# Designing a nanobody against a Desulfatiglans receiver domain

The target is a putative response regulator receiver domain protein from Desulfatiglans.

Target sequence: MGEHPSVKVLIVEKSAEISQTLKSILEKRGFDISMEPGAEKGLQLLKEGGVALAFAGSTEEGIPTLELMRKIVMQSPMTSLILISELGNEELHEKAEGYGILGNIRPQAPTDGLDELIDTFDNIHKTLRTRK

Starting nanobody, numbered sequentially along the chain: QVQLQESGGGLVQAGGSLRLSCAASGRGFRTLGTGWFRQAPGKEREFVTAINAFGEPTNYADSVKGRFTISRDNAKNTAYLQMNSLKPEDTAVYYCAGKVVSRSGGLIAKIYWGQGTQVTVSS

Predicted starting complex, target first:
Amino acid sequence: MGEHPSVKVLIVEKSAEISQTLKSILEKRGFDISMEPGAEKGLQLLKEGGVALAFAGSTEEGIPTLELMRKIVMQSPMTSLILISELGNEELHEKAEGYGILGNIRPQAPTDGLDELIDTFDNIHKTLRTRK
Amino acid sequence: QVQLQESGGGLVQAGGSLRLSCAASGRGFRTLGTGWFRQAPGKEREFVTAINAFGEPTNYADSVKGRFTISRDNAKNTAYLQMNSLKPEDTAVYYCAGKVVSRSGGLIAKIYWGQGTQVTVSS
Repeated sequence: MGEHPSVKVLIVEKSAEISQTLKSILEKRGFDISMEPGAEKGLQLLKEGGVALAFAGSTEEGIPTLELMRKIVMQSPMTSLILISELGNEELHEKAEGYGILGNIRPQAPTDGLDELIDTFDNIHKTLRTRK
Repeated sequence: QVQLQESGGGLVQAGGSLRLSCAASGRGFRTLGTGWFRQAPGKEREFVTAINAFGEPTNYADSVKGRFTISRDNAKNTAYLQMNSLKPEDTAVYYCAGKVVSRSGGLIAKIYWGQGTQVTVSS
């Protein structure tokens, strides 16, 4: 049994390069990864429940990333969310504030800051798994 | 600081019903969602269901679909789990969790947990 027993992660991103890079890193951490280039199917998978962490970026439908963020937060409120976007820190703070995302990674450098975000998630997820 | 308090657990015969409550208290935070989880003896804590801040439920765990219903009273800042047609396998400690953000500008959500309430279903 791995250290992350079947913790489900969903990547909603149309770029196969970005999705595969994220998947490779997350699998080394022991996560169970699903990848969806489309928002519709990504949201459908989230609706099934049990996804602990999601990445939301560009989609085949081309909907704005902030719109996808809002749908995910509304539809799966206990899922931790990392955006994949070119939004700057100030714009992100203004427009994503109050939605409770873990953070943002940039499409052109998706590994920058990723380990820190996963560590933050692990701390939160460890609390979810806490037993007495 | 946010505190969550579960109530409504207890001993019930199979086929019976219970309603769990999860009351949130504190200042300076907005609740994005409230979830119910349960942990049976010797098992990992598992997701049961959740509800967003607008009162819209998510999916339910397959094992509870059609029997459990989540709801929310925003005026009381309380989420409820109505558990009907209870079975012995529903025996567990039930935990509520609240995903919250600071009203004063925090980006990162924190998850707060209640202490849990025991539900025991006898055959």

Every structure and effect described here comes from a computer prediction of the interface, not from measurement.

## 1. G33R, S104N and G105Y

Problem: What happens when three small binder residues grow, through G33R in CDR1 and S104N and G105Y in CDR3?

Solution: The mutant scores below the starting design, which remains the current lead. Binder Gly33 originally grazes target Pro77 and Met78, while binder Ser104 and Gly105 brush target Glu97. The mutant cannot be placed reliably, so crowding is only a guess.

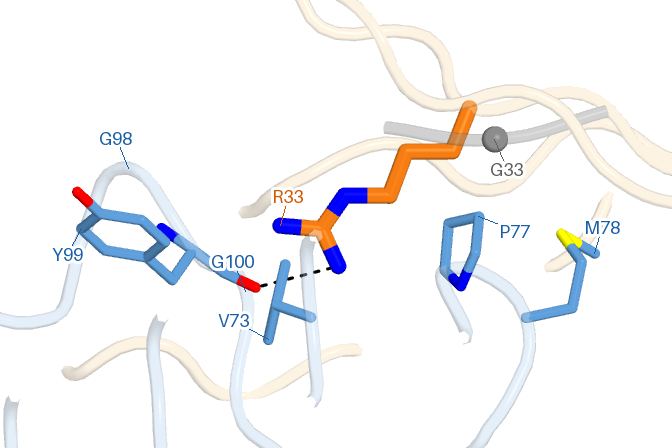
G33R near target Pro77 and Met78, with the old side chain gray, the new one orange and target residues blue. Each close-up shows one of several predicted models, with close polar atoms joined by dashes; the discussion ignores those that don't recur across predictions.

## 2. L32I, T58N and A109G

Problem: How does the binder fare with one swap per loop: L32I in CDR1, T58N in CDR2 and A109G in CDR3?

Solution: The modelled interaction gets stronger, and this mutant becomes the current lead. Binder Ile32 rests against target Tyr99, as leucine did. Binder Asn58 gives up threonine's contact with target Pro77 and lies loosely by Leu46, Lys47, Gln75 and Ser76. Binder Gly109 replaces alanine's packing against target Gly100 with a hydrogen bond between backbones. Losing the methyl may let the chains approach, though no swap can be credited alone.

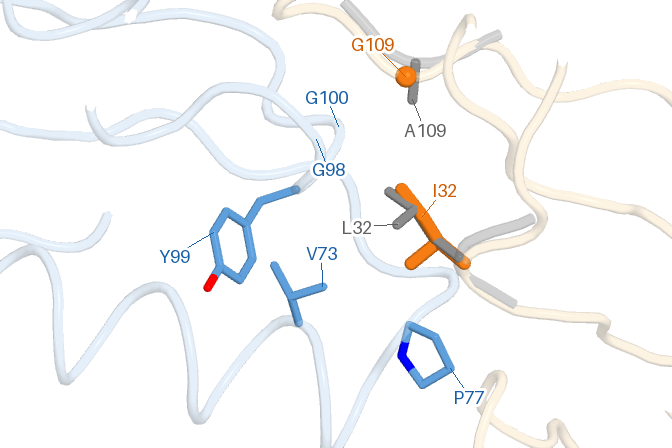
L32I and A109G beside target Tyr99 and Gly100.

## 3. R30N

Problem: Does trading a long, charged CDR1 side chain for a short, neutral one, R30N, matter?

Solution: The score is about level, and the current lead stays. Binder Arg30 only skims target Gly98 in the lead, and asparagine finds no lasting partner. Binder Asn59 also loses its packing against target Lys47. The arginine apparently contributes little.

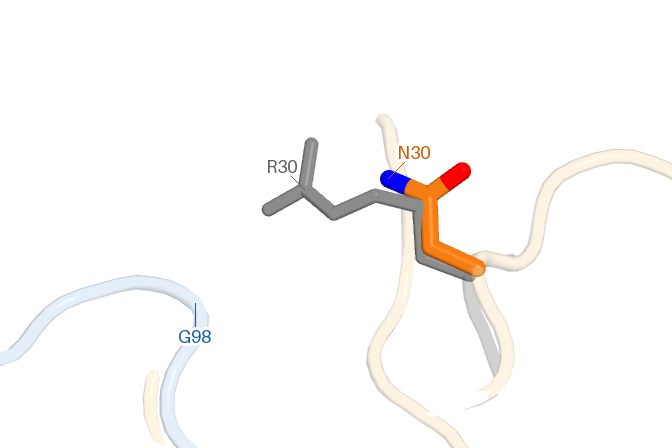
R30N near target Gly98.

## 4. G33N, T34D and N58T

Problem: What follows from G33N and T34D in CDR1, together with N58T, which restores CDR2's threonine?

Solution: This mutant scores far below the current lead. Binder Asn33 hydrogen-bonds to the backbone of target Pro77, Asp34 stays marginal to target Met78, and Thr58 meets target Gln75 and Pro77. But the nanobody shifts. Despite gains elsewhere, binder Ile32 leaves target Tyr99, and binder Asn52 and Phe54 lose their hold on target Met74. The new contacts seem not to repay those displaced.

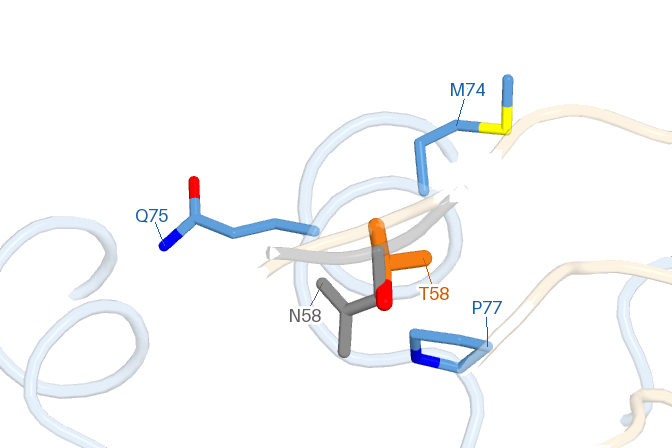
N58T by target Met74, Gln75 and Pro77, with the old binder laid onto the new pose.

## 5. G35Y and G98M

Problem: What is the effect of replacing two binder glycines, with G35Y in CDR1 and G98M in CDR3?

Solution: The modelled interaction becomes much weaker, and the mutant is dropped. Both glycines lightly touch target Met78 in the current lead, and the mutant has no dependable pose. Added bulk may deny that methionine room, but either swap could be responsible.

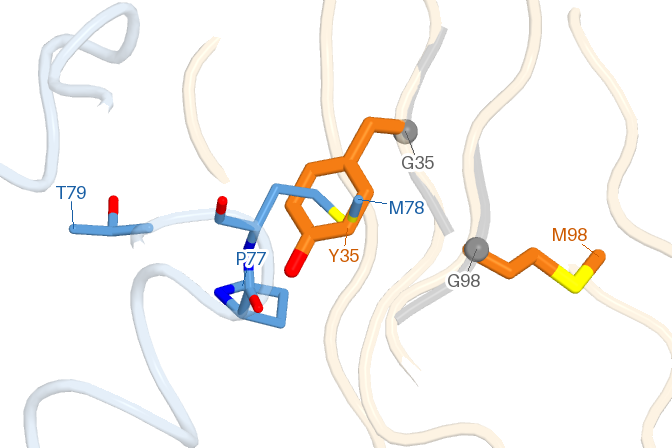
G35Y and G98M by target Pro77, Met78 and Thr79, with the mutant laid onto the earlier pose.

## 6. G33P, G105K and G106R

Problem: How do a rigid proline in CDR1, G33P, and two positive charges in CDR3, G105K and G106R, affect the design?

Solution: The score falls far below the current lead's, and no trustworthy pose emerges. In the lead, binder Gly33 borders target Pro77 and Met78, Gly105 borders target Glu97, and Gly106 shares a backbone hydrogen bond with target Gly98. Glycine permits backbone shapes that other residues resist, which these loops may need.

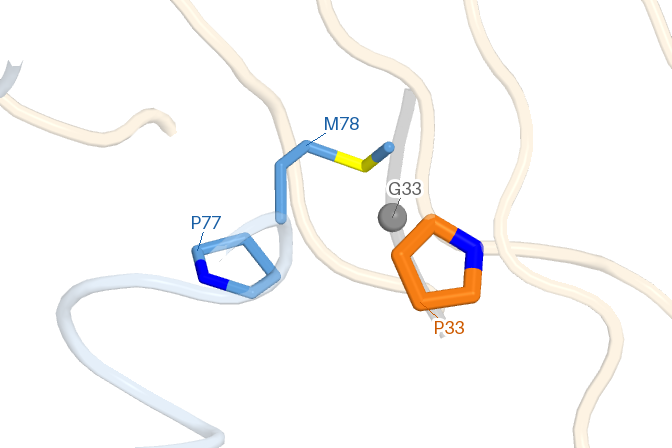
G33P beside target Pro77 and Met78.

## 7. G35A and V101S

Problem: What about two modest swaps, G35A in CDR1 and V101S in CDR3?

Solution: The modelled interaction weakens sharply, leaving the current lead in place and the mutant's position uncertain. Alanine adds a methyl where binder Gly35 skirts target Met78. Serine removes the nonpolar branch that binder Val101 lays against target Gly98. Either crowding or lost packing could explain the drop.

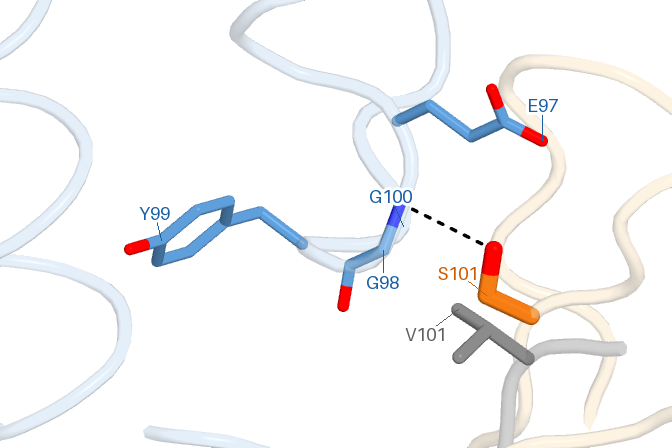
V101S near target Glu97, Gly98, Tyr99 and Gly100.

## 8. F54W, G106L and G109M

Problem: How does the binder respond to larger hydrophobic residues, F54W in CDR2 and G106L and G109M in CDR3?

Solution: It scores below the current lead, so the swaps are discarded. Binder Trp54 keeps target Met74 and reaches Tyr99, binder Met109 lies against target Gly100 and Ile124, and the framework gains contacts at target Thr127 and Leu128. However, binder positions 106 and 109 lose their backbone hydrogen bonds to target Gly98 and Gly100. Extra packing may be poor compensation for that close pairing.

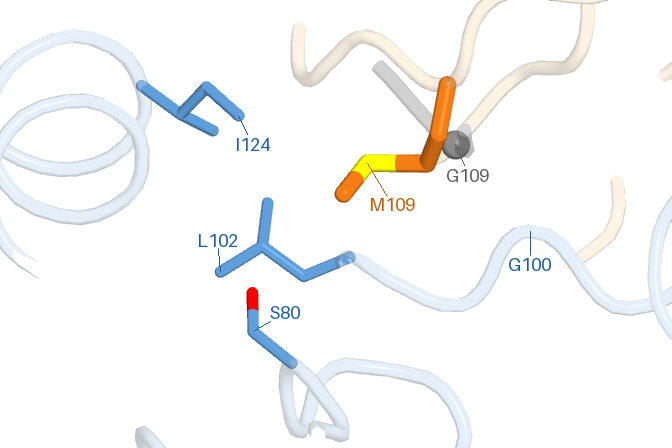
G109M among target Ser80, Gly100, Leu102 and Ile124.

## 9. K99F and L107Y

Problem: What do two aromatic rings in CDR3, K99F and L107Y, do?

Solution: They leave the mutant far below the current lead, without a reliable pose. In the lead, binder Lys99 lies along target Met78 and hydrogen-bonds to the backbones of Pro77 and Thr79, which a phenyl ring cannot do. Binder Leu107 nestles against target Leu92, Ala96 and Ile101, a nonpolar patch where tyrosine's hydroxyl might fit poorly. The two effects cannot be separated.

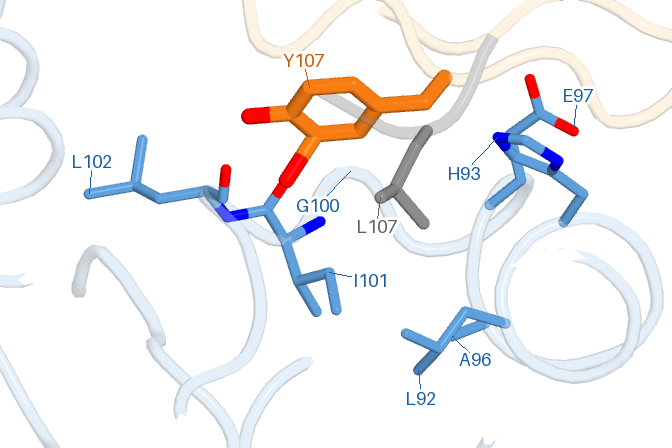
L107Y facing target Leu92, His93, Ala96 and Ile101.

## 10. G35M and N59Y

Problem: Where do G35M in CDR1 and N59Y in CDR2 take the design?

Solution: The modelled interaction is far weaker, so the current lead holds. Binder Met35 reaches target Met78 and Leu128, but the nanobody moves. Binder Tyr59 has no steady partner, whereas asparagine bonded to the backbone of target Lys47 and leaned on Lys47 and Glu48. Binder Ile32 slides from target Tyr99 to Pro77, and binder Asn52 moves its hydrogen bond from target Met74 to Gln75. Either swap might cause this displacement.

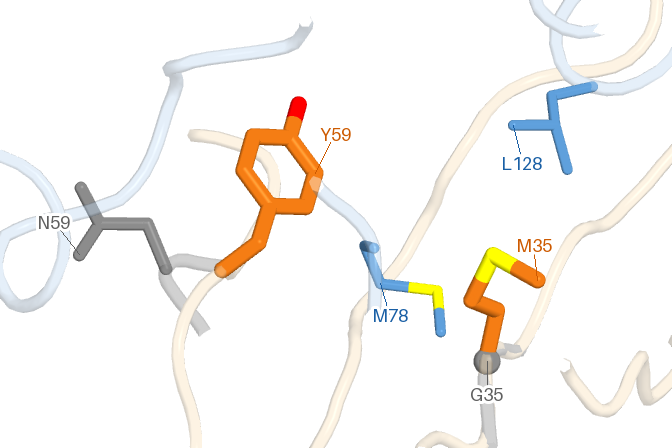
N59Y and G35M with target Met78 and Leu128, the old binder laid onto the new pose.

## 11. N58L

Problem: What changes if N58L alone replaces a polar CDR2 residue with a nonpolar one of similar size?

Solution: The mutant scores below the current lead and is set aside. Binder Leu58 presses against target Gln75, where asparagine made only light contact. This polar edge of the target probably suits an amide, which can hydrogen-bond to protein or water, better than a hydrocarbon.

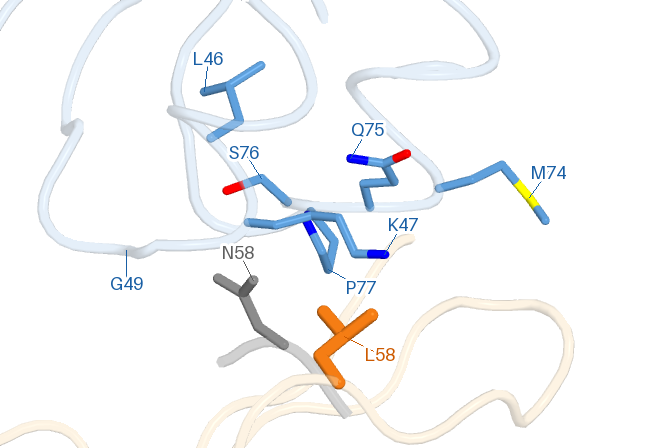
N58L near target Leu46, Lys47, Gln75 and Ser76.

## 12. G35L and I108R

Problem: How do a leucine in CDR1, G35L, and a charge in CDR3, I108R, perform together?

Solution: The score lands far below that of the current lead, with no credible pose. Binder Ile108 sits loosely by target Gly100, Ile101 and Leu102, an uncharged stretch that may not welcome arginine. Binder position 35 is also suspect: all four replacements of this glycine beside target Met78 accompany large drops, although none comes alone.

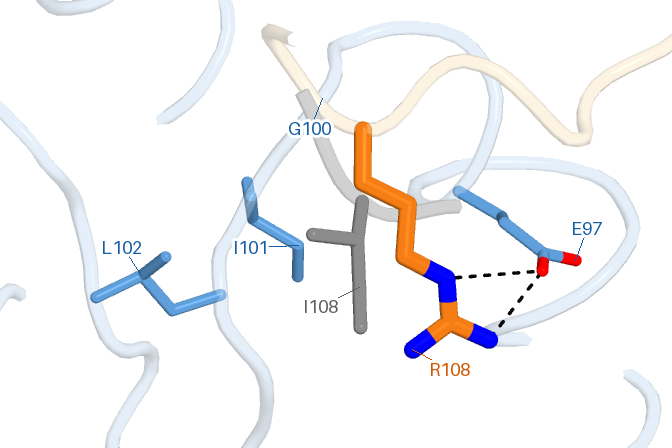
I108R beside target Glu97, Gly100, Ile101 and Leu102.

## 13. G33K, A50G and G105D

Problem: What results from G33K in CDR1, A50G in CDR2 and G105D in CDR3?

Solution: A much weaker modelled interaction results, and the current lead is kept. The mutant's placement is unresolved. Binder Gly33 and Ala50 both skirt target Met78 in the lead, so lysine might crowd it. Aspartate at binder position 105 could be repelled by target Glu97, but mutants with tyrosine or lysine there also lose ground, so charge alone is an incomplete explanation.

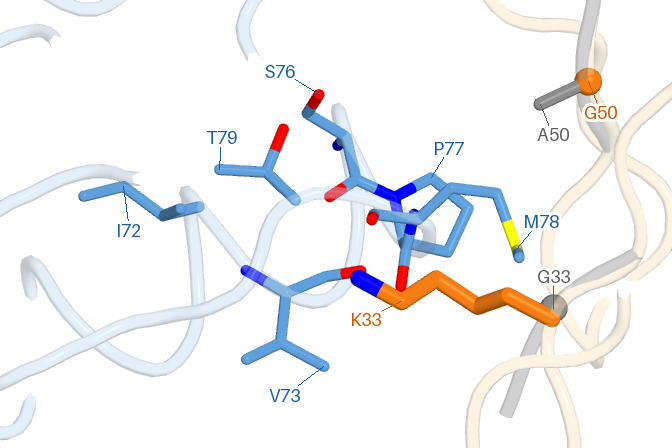
G33K and A50G near target Pro77 and Met78, with the mutant laid onto the earlier pose.

## 14. L107F

Problem: What does a single aromatic swap in CDR3, L107F, do?

Solution: It scores above the current lead and takes its place. Binder Phe107 keeps leucine's contacts with target Leu92, Ala96 and Ile101 and its backbone bonds to Gly100 and Ile101, while also reaching His93. The broader ring probably covers this helix face more fully. Elsewhere, binder Gly109 moves its backbone bond to target Ile101, binder Trp113 bonds to the backbone of target Ile124, and binder Ile32 loses target Tyr99. The earlier drop with tyrosine here may therefore reflect its hydroxyl or the accompanying K99F, rather than ring size.

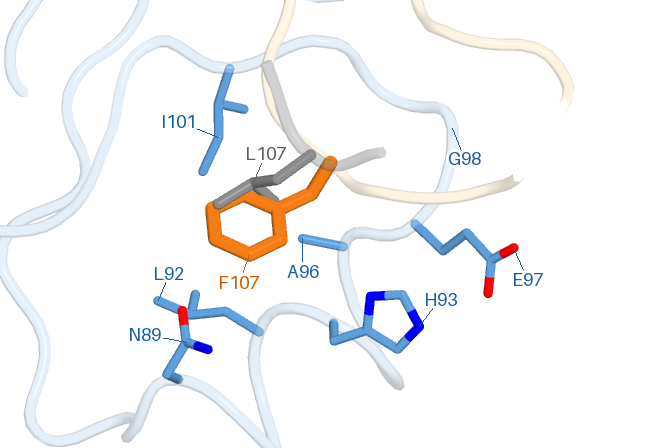
L107F against target Leu92, His93, Ala96 and Ile101.

## 15. K110E

Problem: Does reversing a CDR3 charge with K110E make a difference?

Solution: The modelled interaction is essentially unchanged, and the swap is not retained. Neither lysine nor glutamate here engages the target consistently, which probably explains the indifference. Binder Lys99 gains a bond to the backbone of target Gly100, while binder Ile111 loses target Met78.

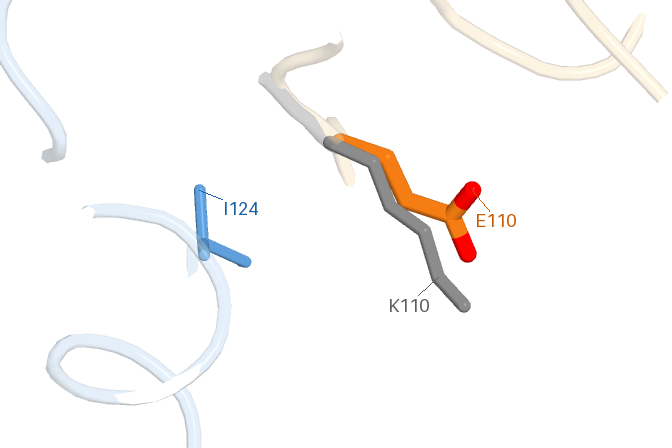
K110E with target Ile124.

## 16. F54N and G98L

Problem: What comes of shrinking a CDR2 residue with F54N while enlarging a CDR3 residue with G98L?

Solution: The modelled interaction strengthens, making this the current lead. Binder Asn54 still contacts target Met74, and binder Leu98 only grazes target Met78, so local contacts do not explain the gain. Farther away, binder Ile32 regains target Tyr99, Lys99 bonds to the backbone of target Gly100, and framework Glu44 forms a salt bridge with target Arg129. Binder Ile111 loses target Met78, and Trp113 its bond to target Ile124. Neither swap is isolated, but binder position 98 evidently can accept bulk.

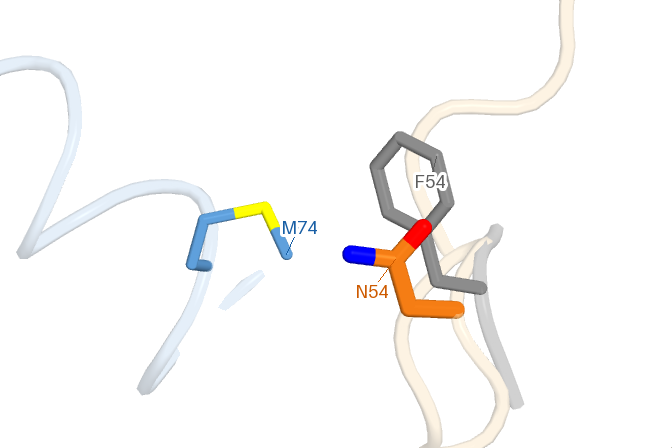
F54N beside target Met74.

## What the predictions favor

The best design carries L32I, F54N, T58N, G98L, L107F and A109G. It scores far above the start, with a confidently predicted interface.

Final sequence: QVQLQESGGGLVQAGGSLRLSCAASGRGFRTIGTGWFRQAPGKEREFVTAINANGEPNNYADSVKGRFTISRDNAKNTAYLQMNSLKPEDTAVYYCALKVVSRSGGFIGKIYWGQGTQVTVSS

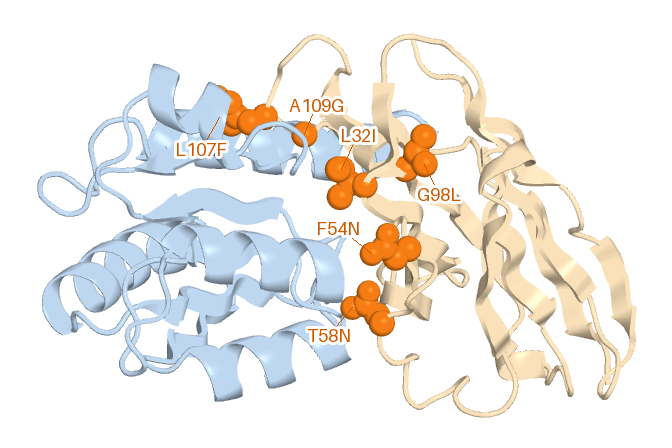
The final complex, with the target pale blue, the binder pale orange and side chains that differ from the start as orange spheres.

The predictions favor a CDR3 that follows the target's Gly98 to Ile101 loop closely. Binder Gly106, Phe107 and Gly109 supply backbone hydrogen bonds, and Val101 adds nonpolar packing. Phenylalanine at 107, covering target Leu92, His93, Ala96 and Ile101, is the only gain traced to one swap.

Around target Pro77 to Thr79, they favor a hydrogen-bond donor at binder Lys99 and glycines at binder 33 and 35, though that evidence comes from combined swaps. Small amides suit CDR2, where Asn52, Asn58 and Asn59 bond to the backbones of target Met74, Gln75 and Lys47, respectively. Hydrophobic binder residues complete the interface, with Ile32 against target Tyr99, Ile111 against Ile124 and Trp113 against Leu128, while binder Glu44 pairs with target Arg129.

Charge at binder positions 30 and 110 appears to matter little. The predictions argue against leucine at 58 and, less directly, against replacing Lys99 or Asn59, or adding side chains to the binder's glycines at 33, 35, 105 and 106.